Side-chain requirements of a minibinder for Helicobacter bilis RlmH

A site built from both strands and helices poses a twofold chemical problem: a binder must satisfy the polar groups it hides from water while fitting its side chains to an uneven surface. This problem was examined for a 76-residue minibinder directed against the rRNA large subunit m3Psi methyltransferase RlmH of Helicobacter bilis. All structures and binding effects described here were computed, not measured.

Target sequence: MQYYSKACKGFGATLSFFNLFNKKIQEAQKQDSNIAKQSYTMAFSKYLDKQSVLLDAEGEKLTSIGFSRMIESYSTQSGIIKFFIAGAFGFEKEVLEQHKTISLSTLTFSHEIAKIVLVEQIYRSLSIINKHPYHKL

Starting binder sequence: SEEEEELEEVIEELEEEFGAEVFVAKDGKGSQVVVVWFLEEGEGTAIIVKIINANSLKEIIAELKEFIEFLEELMQ

In silico complex, binder last:
């Protein structure tokens, strides 16, 4: 059996990408809150569908195993799952009502930390789903 | 093999042209390939995860090429 893992490298490269985009996010947060909410909706409207999961503080709280089961269920249905994180002002209520919503924690996270936590949970889910000996000694 | 080289080329395209992260796990019967792609729009972030469970390299390659087309359409 051959294993071809890029987990550590991929995760490291992903974290570097987050740091770059955080500067652009901070600059955009100076805008009016209503304009910011409309900006998120317009930017993501063409991607939002049944395979979309929005992060929201009032969304469903999942354990790591529950998150993994969610990832796995999308892989058996369509093979694509999309996660959306709004800026500081959040998503419009209309959008939240029309899509699956999850919460990463009862704690409040900054946008940057929420990205890191979400990526960690995706990676953990991949390790669980693979049942790879490298990940499950 | 030709299929292994084609797979490497498609993975390289995803990583280099789109900035995606590709994870591959293989066992004696099949493979799982997971692609994670980030899109930053204004203050928002989208994280798109494609999960492929397949028994052949041809099937994996076809799924990855289809996903590249999907990403190209999103970026228009």
């Amino acid at each position: 059996m051959q294993y071809y893992s890029k987990a550590c490298k991929g995760f490291g490269a992903t974290l570097s990408f987050f740091n770059l985009f955080n500067k652009k996010i901070q600059e955009a947060q100076k805008q009016d809150s209503n304009i910011a909410k409309q900006s998120y909706t317009m930017a993501f409207s063409k991607y939002l569908d049944k395979q979309s999961v929005l992060l929201d503080a009032e969304g469903e709280k999942l354990t790591s195993i529950g998150f993994s089961r969610m990832i796995e269920s999308y892989s058996t249905q369509s093979g694509i799952i999309k996660f959306f994180i709004a800026g500081a002002f959040g998503f419009e209520k209309e959008v939240l009502e029309q899509h699956k919503t999850i919460s990463l924690s009862t704690l409040t996270f900054s946008h940057e930390i929420a990205k890191i936590v979400l990526v960690e949970q995706i990676y953990r889910s991949l390790s669980i789903i693979n049942k790879h000996p490298y990940h499950k000694l | 093999s030709e299929e292994e080289e084609e797979l490497e080329e498609v993975i390289e395209e995803l990583e280099e042209e789109f900035g995606a992260e590709v994870f591959v796990a293989k066992d004696g019967k099949g493979s799982q390939v997971v692609v994670v792609w980030f899109l930053e729009e204004g203050e928002g972030t989208a994280i798109i995860v494609k999960i492929i469970n397949a028994n052949s390299l041809k099937e994996i390659i076809a799924e990855l090429k289809e996903f590249i087309e999907f990403l190209e359409e999103l970026m228009q």

In the starting model, the binder's third strand paired with the target backbone from G79 to I85. Its other strands, the loop bearing E43 and its second helix supplied the surrounding contacts. This design was the first lead, and each candidate was made from, and compared with, the current lead. Residues below belong to the binder unless assigned to the target.

The first substitution, E21→N, likely left complex formation unaffected. In the first strand, glutamate had rested against target G10, whereas asparagine met target F17 and F18 and hydrogen-bonded to the backbone of target N19. The binder shifted and made further contacts nearby, without net predicted benefit, so E21 was kept.

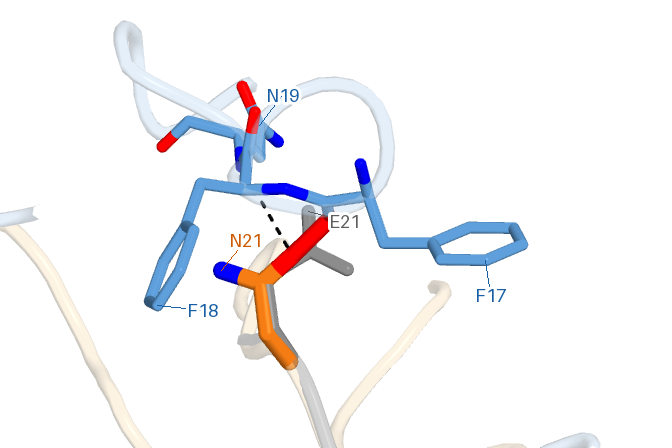
E21→N beside target F17, F18 and N19, with the old side chain gray, the new one orange and target residues blue. Throughout, dashed lines are the polar contacts of just the one model drawn; the text counts only contacts that most of the models share.

With F23→M, also in the first strand, the complex was predicted to be about as stable as before. Phenylalanine had lain against target A7, while methionine, in a shifted pose, only grazed target L126. The ring's contact therefore seemed dispensable, although the substitution was not adopted.

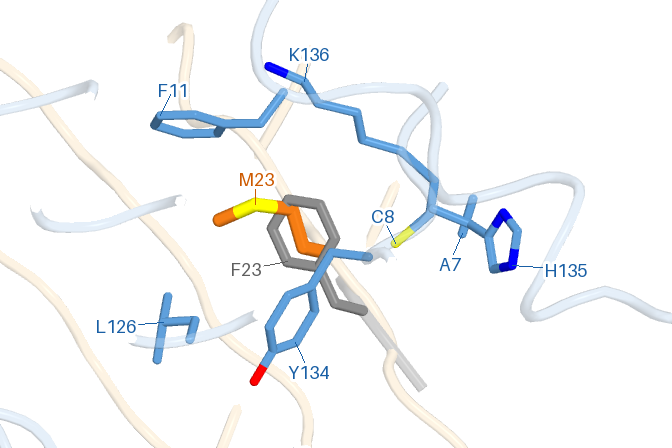
F23→M, with target residues including A7, F11 and L126.

Once V49→R was introduced, the binder was predicted to bind far more loosely. Valine in the third strand had paired with the backbone of target I81 and nestled among target I81, F83 and I122. The variant could not be placed reliably and was discarded. A long, charged side chain was presumably hard to accommodate in this nonpolar recess.

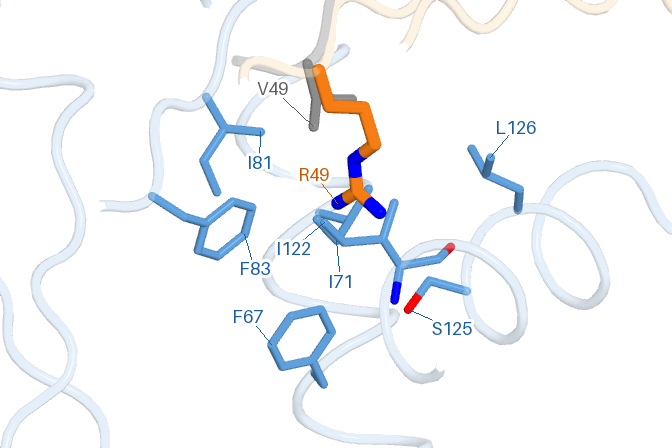
V49→R laid onto the earlier pose, with target residues including I81, F83 and I122.

In the second helix, L74→W was computed to be an affinity-neutral change. Tryptophan preserved leucine's packing and backbone hydrogen bond with target Y47 and also reached target F84, while L39 lost its contact with target Y47. Gain and loss may have cancelled, and the lead retained leucine.

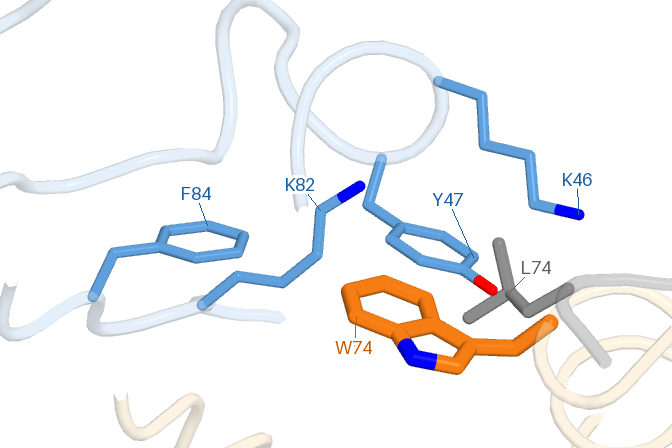
L74→W with target K46, Y47, K82 and F84.

Predicted binding after V22→M/E43→D was reduced. Position 22, in the first strand, made no lasting target contact in either form. In the loop, aspartate kept the hydrogen bonds to target Y40 and H111 and the contact with target G87, and added packing against target Y40. The pose moved, but these contacts did not explain the loss. The pair was dropped, with neither substitution individually implicated.

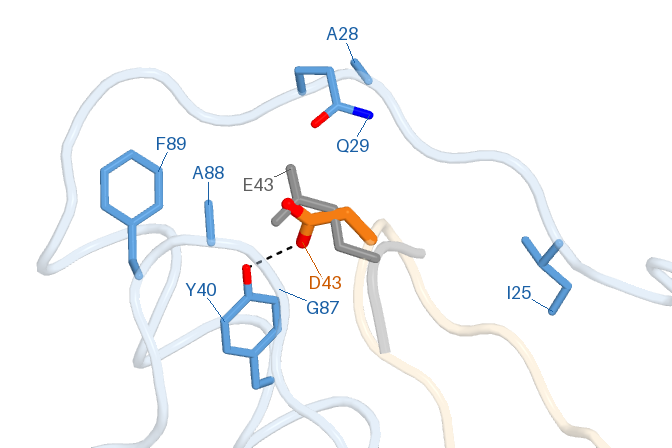
E43→D, with target residues including Y40, G87 and A88.

The pair E41→D/E43→F likely made little difference to complex formation. Position 41, in the second strand, moved from target F44 to target Y40. Phenylalanine gave up the hydrogen bonds to target Y40 and H111, but lay against target Y40 and F89 and paired with the backbone of target G87. Aromatic packing may have compensated for the polar losses. The lead was unchanged.

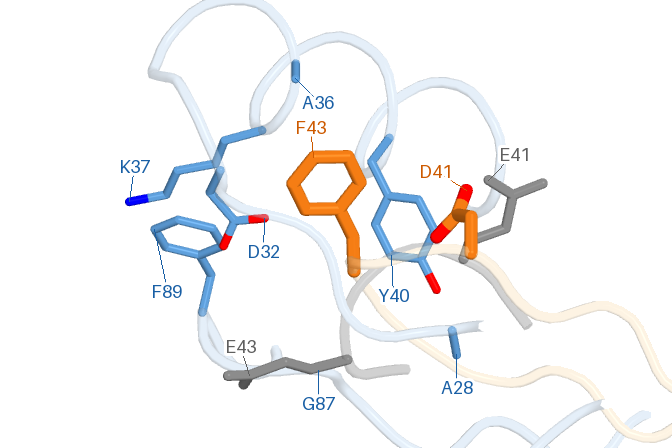
E41→D/E43→F, with target residues including Y40, G87 and F89.

When the binder acquired L39→F/F70→Y, the modelled complex remained about as stable. Phenylalanine in the second strand touched target Y47, as leucine had. In the second helix, tyrosine turned a marginal contact with target K82 into a hydrogen bond, and the shifted pose gave E21 a salt bridge to target K136. These polar gains may only have repaid the cost of shedding water, and neither substitution was kept.

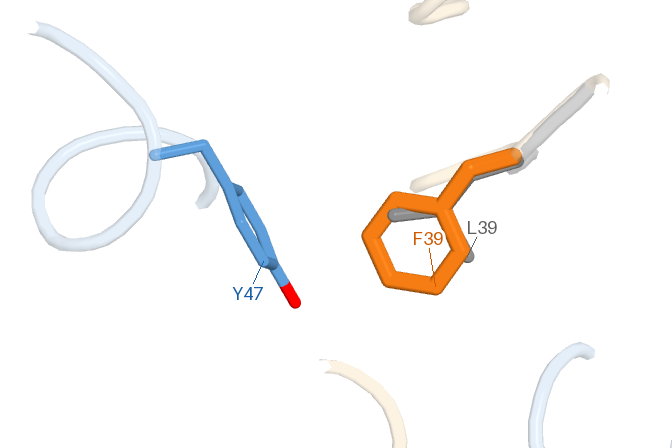
L39→F beside target Y47.

Carrying F23→L, the binder was expected to bind much as before. Like methionine, leucine gave up target A7 and only brushed target L126, reinforcing the inference that this position tolerated different nonpolar side chains. The starting design remained the current lead.

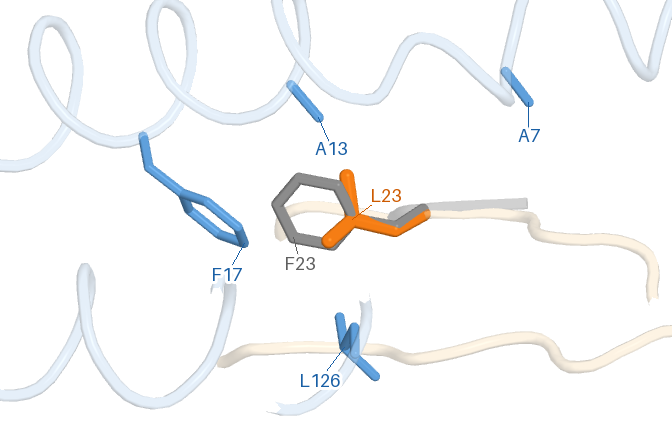
F23→L with target A7, A13, F17 and L126.

The A25→R/I51→F candidate was predicted to enhance affinity. In the first strand, arginine added a hydrogen bond to target N130, which alanine had merely touched. In the third, phenylalanine kept isoleucine's contact with target S75 and backbone pairing with target G79, and spread onto target I71, Y74, S78 and L126. Nearby, Q32 and N53 gained hydrogen bonds to target S75 and S78, respectively. Either larger side chain could have been responsible, and both were carried into the new lead.

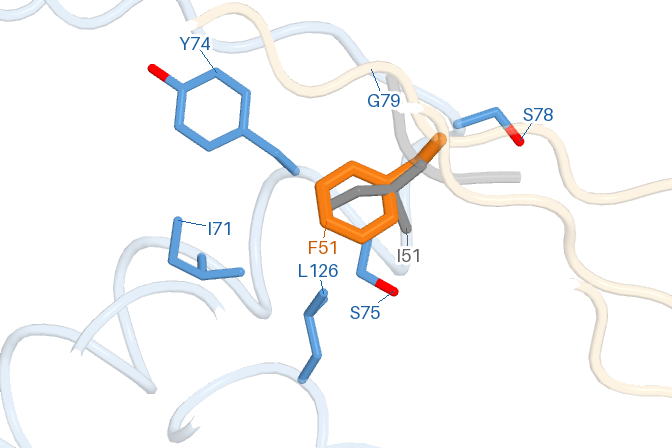
I51→F among target I71, Y74, S75, S78, G79 and L126.

Computed binding after E40→D was essentially unchanged. The shorter acid in the second strand preserved the salt bridge to target K115, no longer sat close to the like charge of target E112, and formed a backbone hydrogen bond with target L20. Either acid apparently served beside the lysine, and E40 stayed.

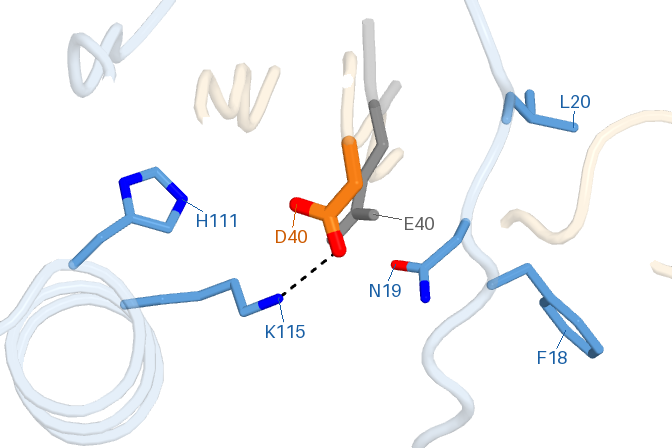
E40→D, with target residues including L20, H111 and K115.

F51→I/F70→L likely neither favored nor disfavored complex formation. Restoring isoleucine removed contacts with target I71, Y74 and S78 but kept those with target S75, G79 and L126. Position 70 remained peripheral as the pose shifted. This suggested that the ring at 51 was not essential and that R25 might have mattered in the earlier gain, although the accompanying substitution prevented a clean assignment. The lead kept both phenylalanines.

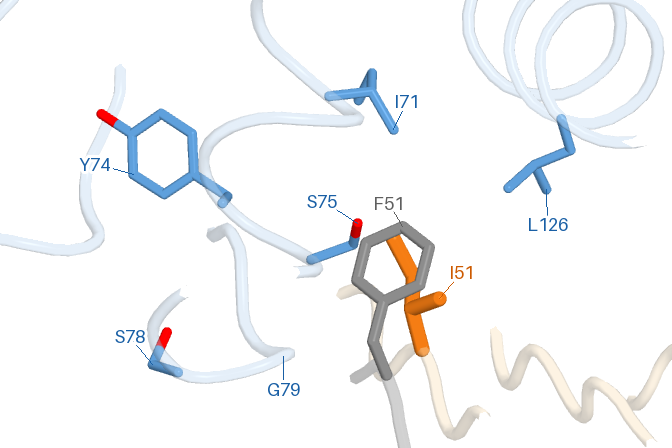
F51→I among target I71, Y74, S75, S78, G79 and L126.

With L74→M, the complex was predicted to be more stable. Methionine maintained leucine's interactions with target Y47 and extended to target F84. Along the same helix, F70 settled against target I80 and the E73 backbone bonded to target Y47. Because tryptophan had also reached target F84 without benefit, that contact alone was an insufficient explanation; a slender, flexible chain may have let the helix seat better. This candidate became the current lead.

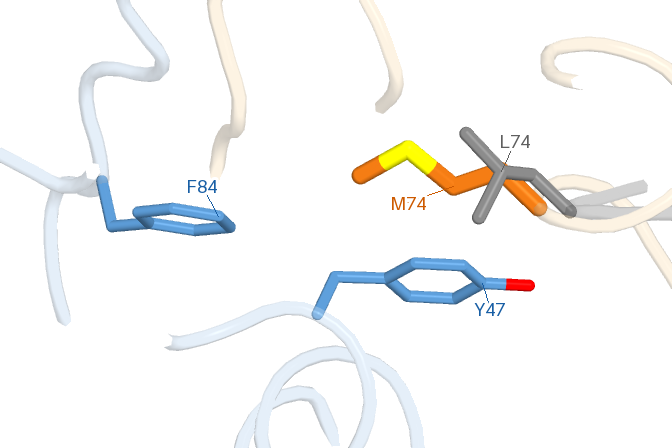
L74→M beside target Y47 and F84.

Once V36→L was made, the binder was expected to hold the target more loosely. Valine in the second strand had only skimmed target Y123 and L126, whereas leucine pressed against target Y123, and E41 lost contact with target A43. The extra bulk may have hindered the seating of the sheet, and valine was retained.

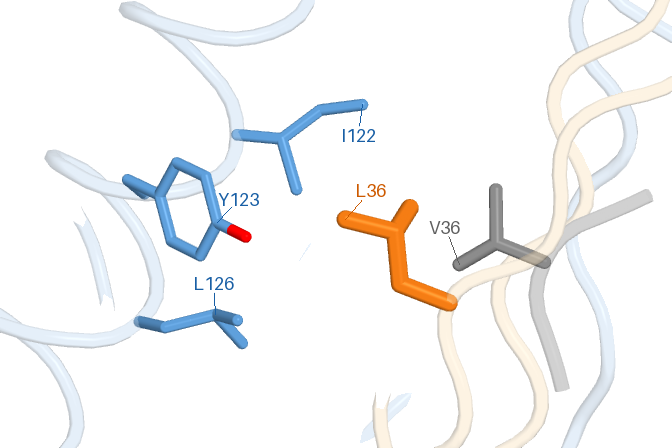
V36→L with target I122, Y123 and L126.

E43→A/V49→I was modelled as an affinity-reducing change. Alanine touched target Y40 and kept the backbone bond to target H111, but lost glutamate's hydrogen bond to the backbone of target A88. Isoleucine preserved valine's contacts and added target F83. Either the lost bond or crowding at position 49 could have accounted for the result, and the pair was set aside.

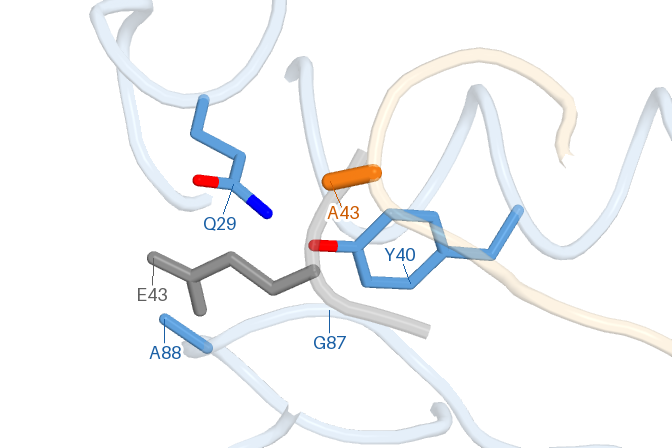
E43→A with target Q29, Y40, G87 and A88.

Predicted binding after Q32→R was improved. Glutamine in the second strand had hydrogen-bonded to target S75 and Y134, yet arginine made no persistent target contact. F51 gained packing against target G79 while losing target Y74 and S78, and N53 lost a backbone bond to target S78. The contacts did not explain the improvement, although a longer-range electrostatic effect was conceivable. R32 joined R25, F51 and M74 in the current lead.

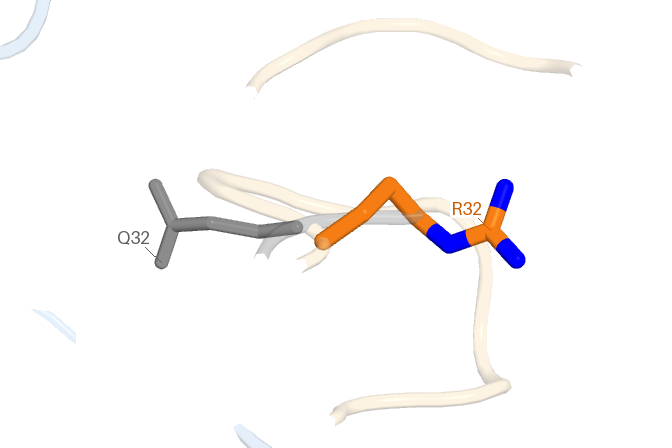
Q32→R, with no target residue near enough to be drawn.

The first-strand pair E21→D/V24→A likely disfavored complex formation. Both acids at position 21 scarcely reached target Y123, and alanine lost valine's faint contact with target L137. The pose shifted, but such marginal contacts offered little explanation. Since aspartate and alanine suit strands less well than the residues they replaced, the binder's own sheet may have suffered. Neither was carried forward.

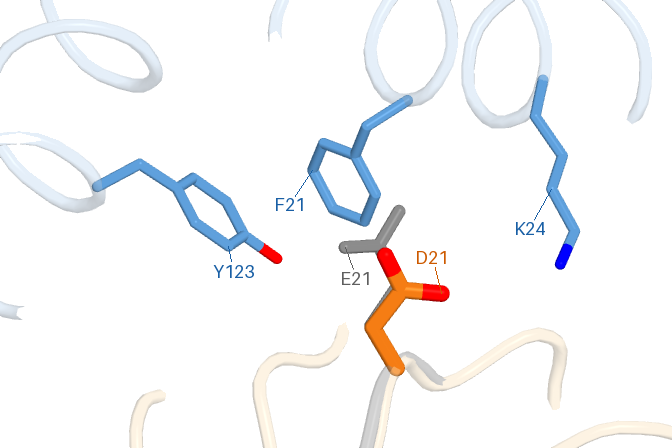
E21→D with target F21, K24 and Y123.

With V49→I alone, the complex was predicted to be far less stable. Isoleucine again kept the pairing with target I81 and the packing against target I81 and I122, and added target F83. However, the binder moved, R25 lost its hydrogen bond to target N130, and V36 and F51 parted from target Y123 and I71, respectively. Even a little added volume thus appeared to disturb the wider interface, and V49 stayed.

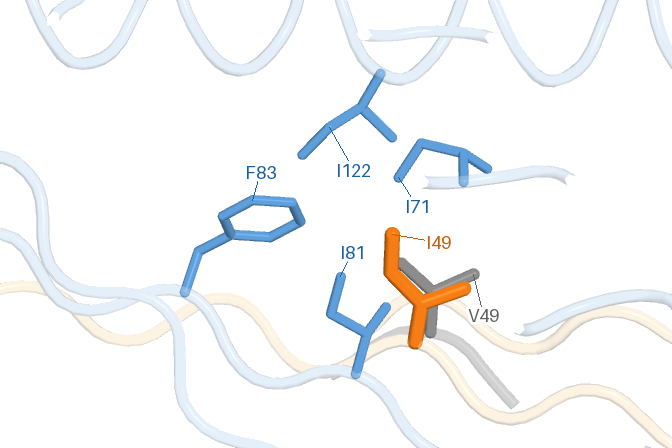
V49→I among target I71, I81, F83 and I122.

Bearing E43→A alone, the binder was predicted to bind more loosely, and the substitution was not adopted. Alanine still touched target Y40, but the hydrogen bonds to target A88 and H111 disappeared. Given that the aspartate candidate had also fallen behind while the phenylalanine candidate had held level, side-chain reach may have mattered more than charge, although both carried a second substitution.

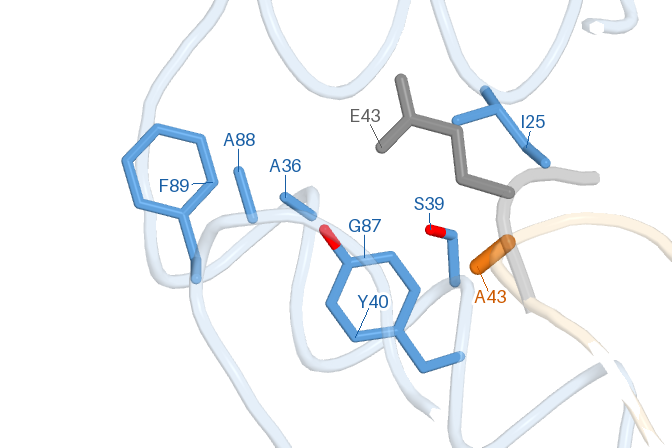
E43→A, with target residues including Y40, G87, A88 and F89.

The best design overall was therefore A25→R/Q32→R/I51→F/L74→M. Its predicted binding was far better than that of the starting design, and its interface was modelled with confidence.

Final binder sequence: SEEEEELEEVIEELEEEFGAEVFVRKDGKGSRVVVVWFLEEGEGTAIIVKFINANSLKEIIAELKEFIEFLEEMMQ

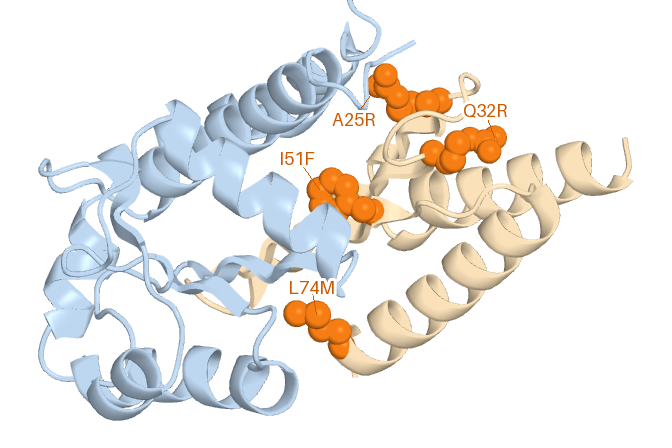
The final complex, with the target pale blue, the binder pale orange and side chains that differ from the start shown as orange spheres.

Taken together, the predictions favored a binder anchored by strand pairing, with T45, I47, V49 and F51 bonded to the backbones of target I85, F83, I81 and G79. Nonpolar side chains accompanied this pairing, with A46 against target F44 and F84, and V34, V36, F38 and I47 against the target helix bearing L118, V119, Y123 and L126. Here fit seemed to count for more than bulk. Valine was preferred at 49, where arginine and isoleucine were strongly disfavored, and at 36, where leucine was disfavored.

Around this core, the predictions favored flexible methionine at 74 beside target Y47 and a long side chain such as glutamate at 43 near target Y40 and A88, while either acid at 40 served opposite target K115. They also favored arginine at 32, for reasons the contacts left open, and arginine at 25 near target N130 together with phenylalanine at 51, where isoleucine may suffice. Position 23 tolerated the nonpolar alternatives tried. The changes to avoid were enlarging V36 or V49, burying a charge at 49, trimming position 43 to alanine, and shortening positions 21 and 24 together.